Designing a Minibinder Against a DUF357 Domain Protein

A binder for a helical surface that mixes aromatic, aliphatic and charged side chains must cover the nonpolar groups without stranding the charges away from water or a partner. The DUF357 domain-containing protein from Methanobacteriaceae poses this problem, here for a minibinder of 79 residues. However plausible, the structures and binding effects described are computed, not measured.

Target sequence: MIENLEWEEKILKDIDKLENNLKEIEGLNFSKKEEEAKLRAKDYMEDCKYYLKKGDQITSFECISYSHGLVDTLRIIHEII

Starting binder: MSLEEEFERIAEYIRRIARENPEGGEVAERIGEEALRNGRKGLESYPDYEEREEEIRGFLERLKLSFLLALEIARERNS

Here is the predicted structure of the unmutated complex.
């Protein structure tokens, strides 16, 4: 369906954006909790890819949205955005 | 409870907890409200959205946990 292809494209773009945001924060000094948040964001990005391949687009979107929230927390607190 | 009411309840939770924690609450509220707004917009565009209550509840629970973690991190940097 065209709607499903459009959703897949949105999720793939969100994955690319997250990978870029993760590179952006790579060199920062993180506390233990911030490092945990970063690692959790990476884990959920991989879950997003997994569910996207299985055609479970809602679960995939939930995973990448959670990952973005964690990375945005780090980006805002470290004054990158 | 409708999905609309579920989203409103989480939005009110974010505002209440942020107000109760003035050190870091403003930053965490910004993060939580943006995540809620963006996530809701995306979910509402999906076919059969209204039939996916369990998945949407899972999204809201993860969003709440993300907000609480953001608040904890922001408070540590402000204290």
């Amino acid at each position: 369906m065209i709607e499903n292809l459009e959703w897949e494209e949105k999720i793939l773009k969100d994955i690319d954006k997250l990978e870029n945001n993760l590179k952006e924060i790579e060199g920062l000094n993180f506390s233990k909790k911030e490092e945990e948040a970063k690692l959790r964001a990476k884990d959920y990005m991989e879950d997003c890819k997994y569910y996207l391949k299985k055609g479970d687009q809602i679960t995939s979107f939930e995973c990448i949205s959670y990952s973005h929230g964690l990375v945005d927390t780090l980006r805002i607190i470290h004054e990158i955005i | 409870m409708s999905l609309e009411e579920e989203f409103e309840r989480i939005a009110e939770y974010i505002r209440r907890i942020a107000r109760e924690n003035p050190e870091g609450g403003e930053v965490a509220e910004r993060i939580g409200e943006e995540a809620l707004r963006n996530g809701r917009k995306g979910l509402e565009s999906y076919p059969d959205y209204e039939e996916r209550e369990e998945e949407i509840r899972g999204f809201l629970e993860r969003l709440k946990l993300s907000f609480l973690l953001a608040l904890e991190i922001a408070r540590e940097r402000n204290s």

Each mutant is made from, and compared with, the best design so far, called the incumbent. Edited residues always belong to the binder.

1. L43->K replaces a helix 2 leucine that rests on target F61. The predicted outcome is a less stable complex with the target, so the starting design remains the incumbent. The mutant cannot be placed reliably on the target, but a charged amine is probably a poor substitute for hydrocarbon against this ring.

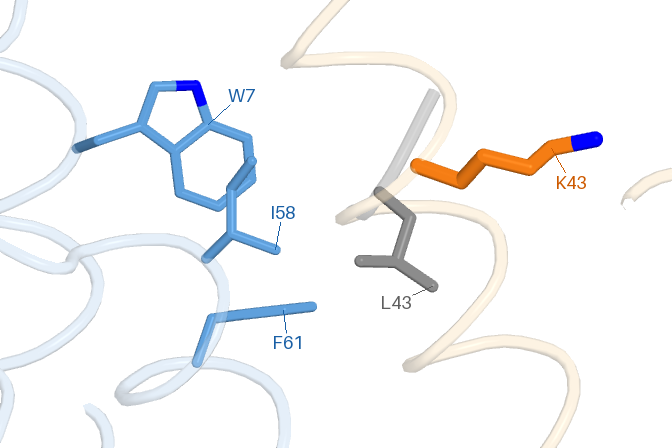
L43->K, with the old side chain in gray, the new one in orange, and target W7, I58 and F61 in blue. Here and below, any dashes link polar atoms that lie close in one sampled model; the text follows the consensus of the predictions, so the two can differ.

2. Y46->V/F59->I/E72->D alters a loop tyrosine touching target W7, Q57 and I58, a helix 3 phenylalanine against target E62, and a helix 3 glutamate paired with target K33. As a result, predicted affinity decreases, and the edits are dropped. No trustworthy bound arrangement emerges. The smaller side chains may fall short of their partners, but no single edit can be blamed.

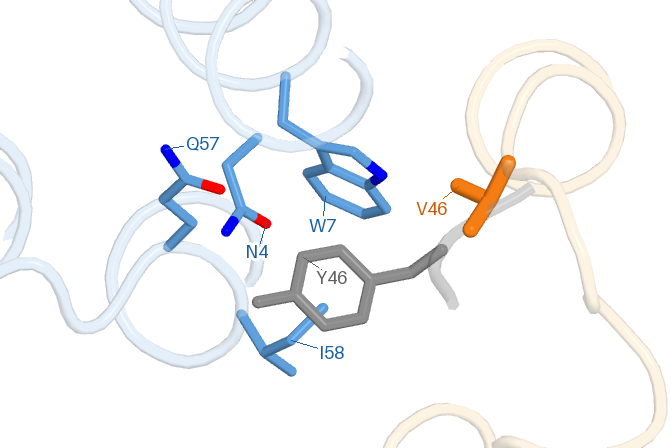
Y46->V beside target N4, W7, Q57 and I58.

3. I31->V/N38->K/G39->A changes helix 2, where I31 lies against target T73 and I76, while N38 and G39 only graze target F61. Modelled target engagement improves, and this mutant becomes the incumbent. V31 now meets target G69 and T73, K38 forms a salt bridge with target D72, and A39 still only grazes the phenylalanine. Binder V27 picks up target I76. Charge pairing and repacking may both help, but their contributions cannot be separated here.

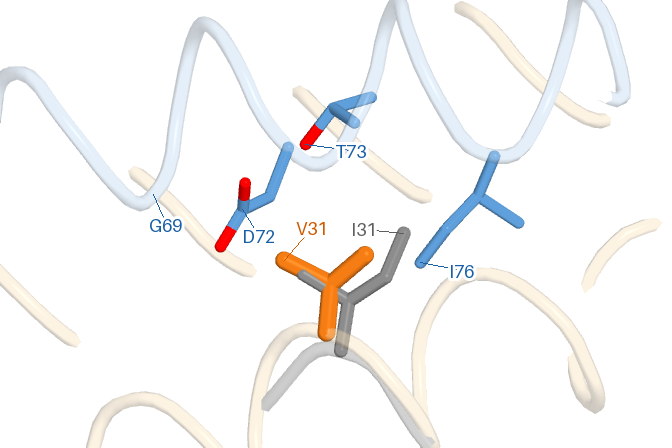
I31->V with target G69, D72, T73 and I76.

4. Y46->N removes the loop's aromatic ring from target W7, Q57 and I58. In this binder, the edit hardly alters predicted binding and is not kept. N46 still reaches target W7 and I58, and added contacts, including binder L43 against target I58, may offset the missing ring.

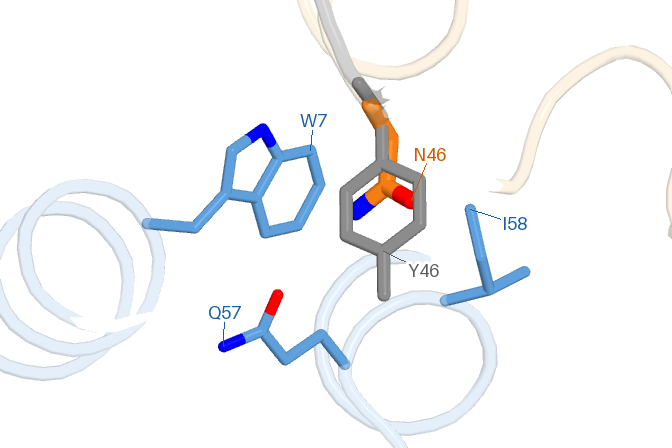
Y46->N beside target W7, Q57 and I58.

5. K38->I replaces the helix 2 lysine paired with target D72. The computed outcome is a destabilized complex, so lysine stays. I38 merely brushes target F61 and cannot pair with a carboxylate. The lost salt bridge is the likely cause, apparently outweighing contacts gained by binder R30 and V31.

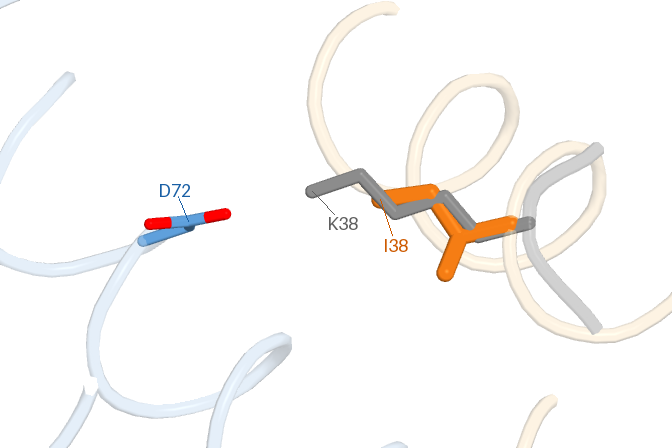
K38->I near target D72.

6. R77->T shortens an arginine near the end of helix 3 that touches target I77 and forms a salt bridge with target E34. Expected affinity holds, and the incumbent stands. T77 keeps only the contact with target I77. This ion pair seems to contribute little, perhaps because water competes for charges at the interface edge.

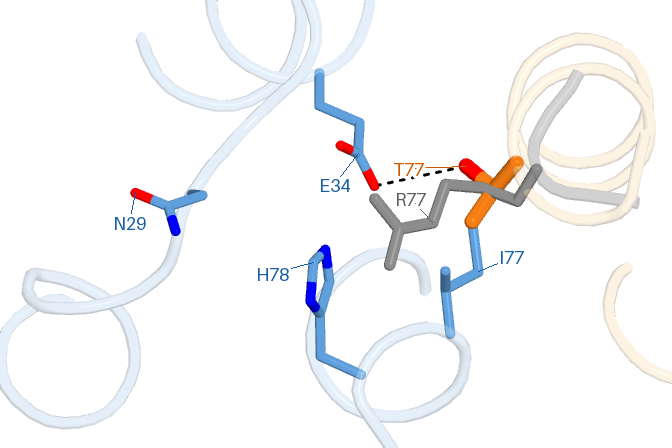
R77->T with target N29, E34, I77 and H78.

7. R52->N replaces a helix 3 arginine that pairs with target D56 and leans on target I58. Predicted target engagement is improved relative to the incumbent, and the edit is carried forward. N52 retains the packing but gives up the salt bridge. Elsewhere, the backbone of binder G42 hydrogen-bonds to target W7, binder S45 bonds to target W7 and K10, and binder E55 no longer sits near the like charge of target E62. The smaller residue may let this end of the binder settle more favorably.

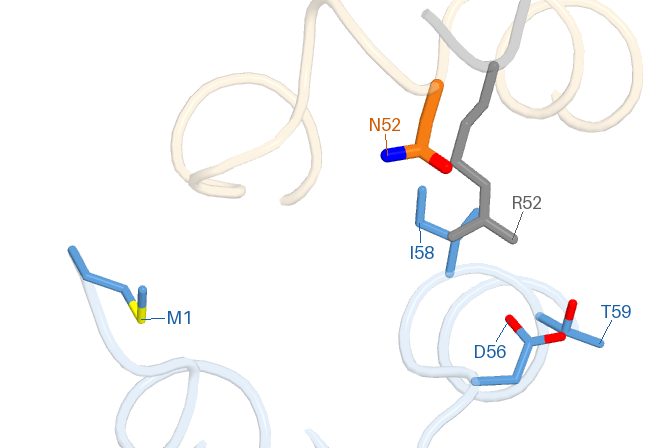
R52->N beside target D56, I58 and T59.

8. S66->L enlarges a serine in the middle of helix 3 that touches target Y66. In this binder, the edit greatly boosts predicted binding, giving a new incumbent. L66 spans target Y66, G69 and L70. Because glycine has no side chain, it leaves a hollow on a helix surface. Leucine probably fills this hollow and buries nonpolar area that the small, polar serine cannot reach.

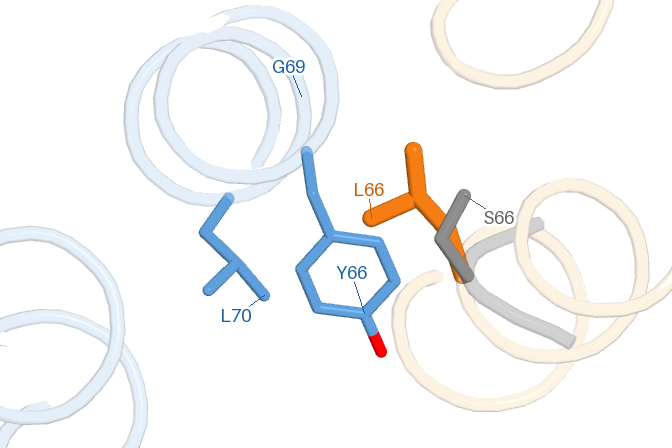
S66->L with target Y66, G69 and L70.

9. A39->V adds bulk to a helix 2 alanine that scarcely reaches target F61. The modelled outcome is a complex of about the same stability, so alanine remains. V39 does settle against the ring, but binder F59 loses its own contact there, suggesting an exchange of packing with no net gain.

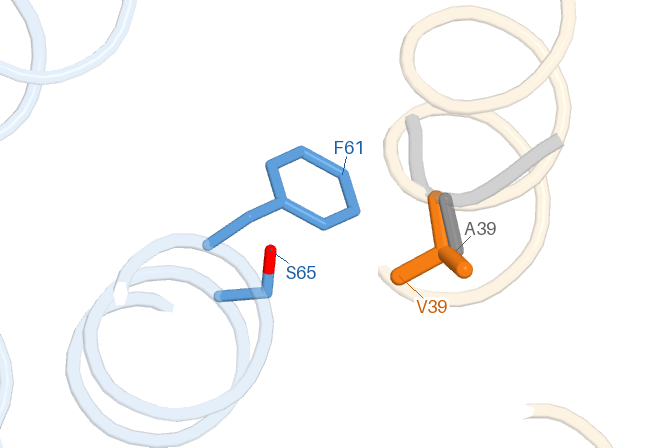
A39->V near target F61 and S65.

10. G42->S/F59->L/L66->A changes a helix 2 glycine whose backbone bonds to target W7, the phenylalanine covering target F61, E62 and S65, and the leucine on target Y66, G69 and L70. As a result, computed affinity falls sharply, and the mutant is discarded. S42 touches target W7 and F61 without the hydrogen bond, L59 loses target S65, and A66 retains only target Y66. Emptying the hollow is a likely contributor, given mutant 8, although the other edits may share responsibility.

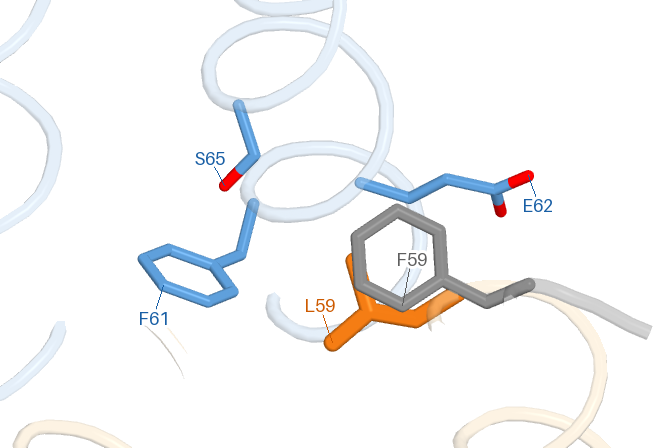
F59->L beside target F61, E62 and S65.

11. I73->Y replaces a helix 3 isoleucine nestled among target E34, T73 and I77. Predicted target engagement is reduced, so isoleucine is retained. Y73 keeps target T73 but otherwise shifts to target K33 and A37, while binder E72 loses its packing against that lysine. The long, rigid side chain probably fits this space poorly and disturbs its neighbor.

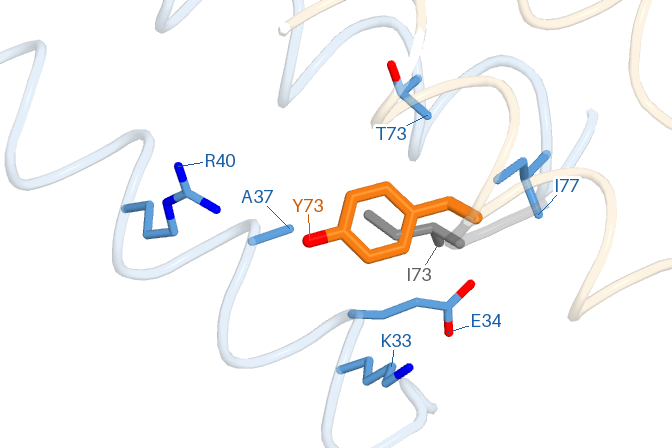
I73->Y with target K33, E34, A37, R40, T73 and I77.

12. R77->E reverses the charge of an arginine that, in the current incumbent, rests on target I77. The edit leaves expected binding about the same and is not adopted. E77 keeps that contact and hydrogen-bonds to target S31, but also lies against negatively charged target E34. These effects may cancel, or, as threonine also suggests, the position may matter little.

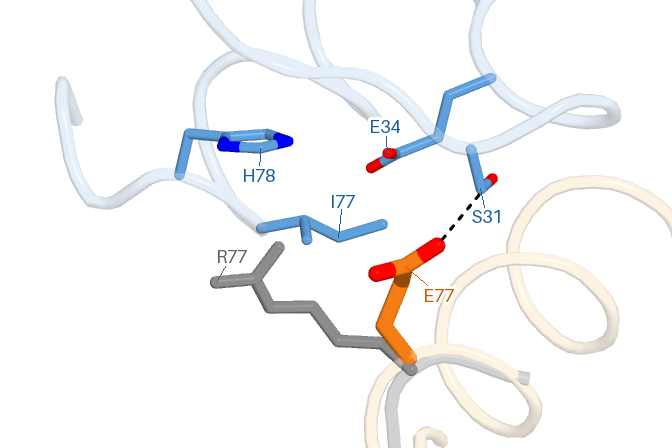
R77->E near target S31, E34, I77 and H78.

13. Y46->F removes the hydroxyl from the loop tyrosine lying on target W7, Q57 and I58. The predicted outcome is essentially unchanged stability of the complex, and tyrosine stays. F46 touches the same residues, so the hydroxyl appears dispensable.

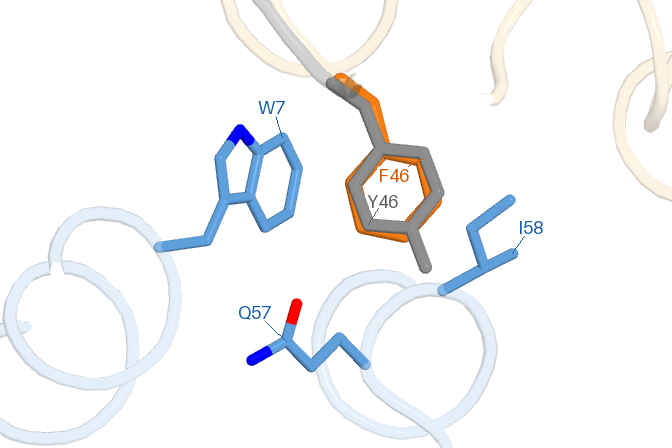
Y46->F with target W7, Q57 and I58.

14. L69->A trims a helix 3 leucine that only skims target R40, Y66 and L70. As a result, modelled affinity increases, and this mutant becomes the incumbent. A69 hardly reaches target Y66 and L70, so its own contacts do not explain the gain. The benefit may be indirect: binder R62 now hydrogen-bonds to target Y44 and lies along target E62 and Y66, while binder E55, which had returned to the like-charged target E62, withdraws.

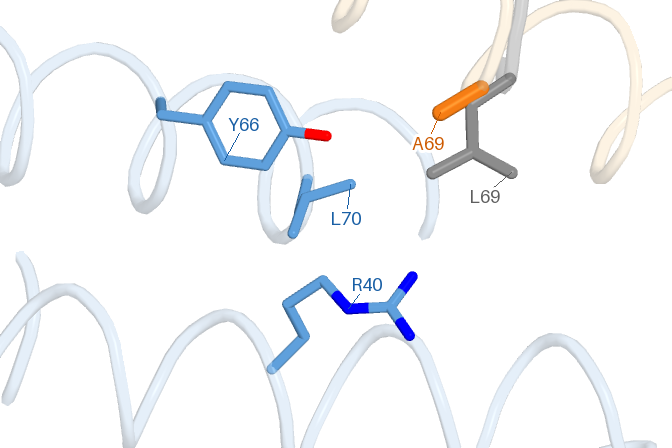
L69->A beside target R40, Y66 and L70.

15. E76->Q neutralizes a helix 3 glutamate resting against target K33. Computed target engagement is comparable to that of the incumbent, which is kept. Q76 makes the same contact, suggesting that a negative charge is unnecessary here.

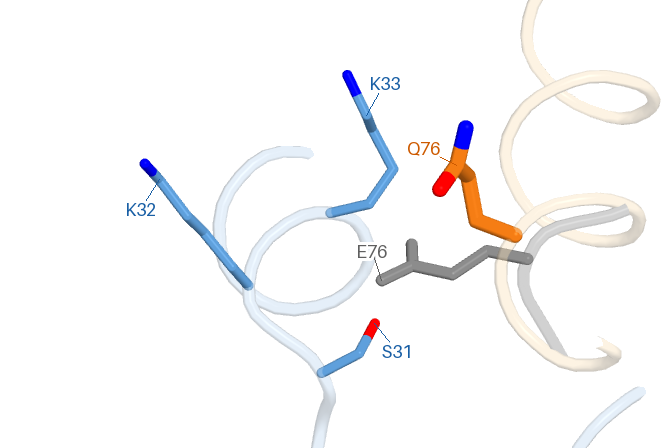
E76->Q near target S31, K32 and K33.

16. Y46->Q replaces the loop tyrosine, which touches target W7, Q57 and I58 and now also hydrogen-bonds to that glutamine. In this binder, the edit does not appreciably alter predicted binding and is set aside. Q46 keeps only target W7, while the backbone of binder G42 regains a hydrogen bond to the same tryptophan. As with asparagine, nearby adjustments may compensate for the absent ring.

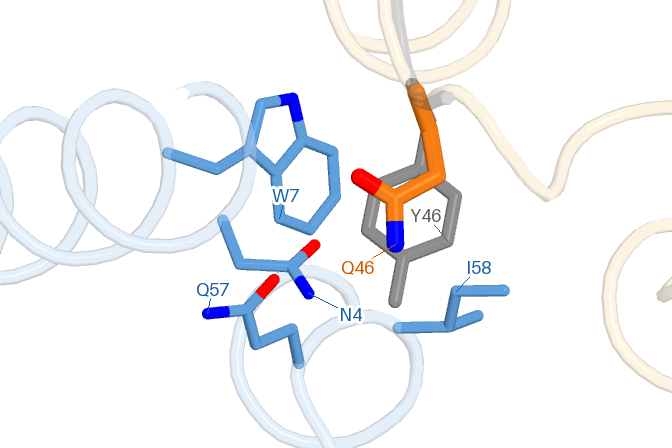
Y46->Q with target N4, W7, Q57 and I58.

The best design overall is mutant 14, which carries I31->V/N38->K/G39->A/R52->N/S66->L/L69->A. Its interface is modelled with confidence, and it is predicted to bind far better than the starting design.

Final binder: MSLEEEFERIAEYIRRIARENPEGGEVAERVGEEALRKARKGLESYPDYEENEEEIRGFLERLKLLFLAALEIARERNS

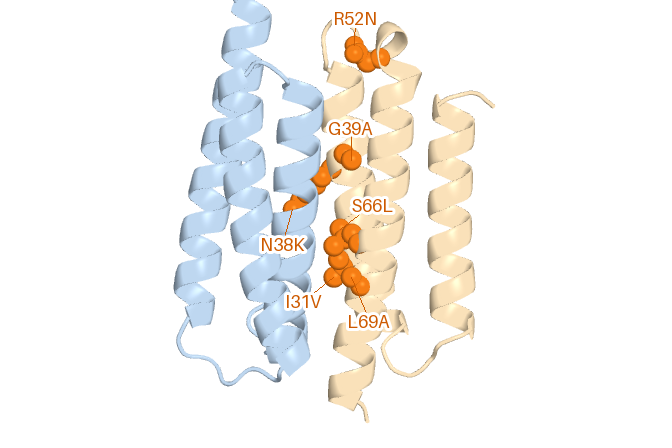
The whole final complex, with the target in pale blue, the binder in pale orange, and side chains that differ from the start as orange spheres.

The predictions favor a binder that lays well-fitted nonpolar side chains along the target's helices. The clearest preference is for leucine at binder position 66, over target Y66, G69 and L70. Around it, binder L43 and F59 cover target F61, and binder V31, A70 and I73 gather on target T73. Small residues have a place too: alanine is preferred to leucine at 69, possibly by letting binder R62 engage target Y44 and E62, and asparagine is preferred to arginine at 52. Lysine is favored over isoleucine at 38, although its salt bridge to target D72 comes and goes and is absent from the final model.

Binder positions 39, 46, 76 and 77 tolerate the single edits tried, so they appear to offer some freedom. The predictions argue against lysine at 43, a bulky tyrosine at 73, and combinations that shrink several interface side chains at once, especially when the leucine at 66 is among them.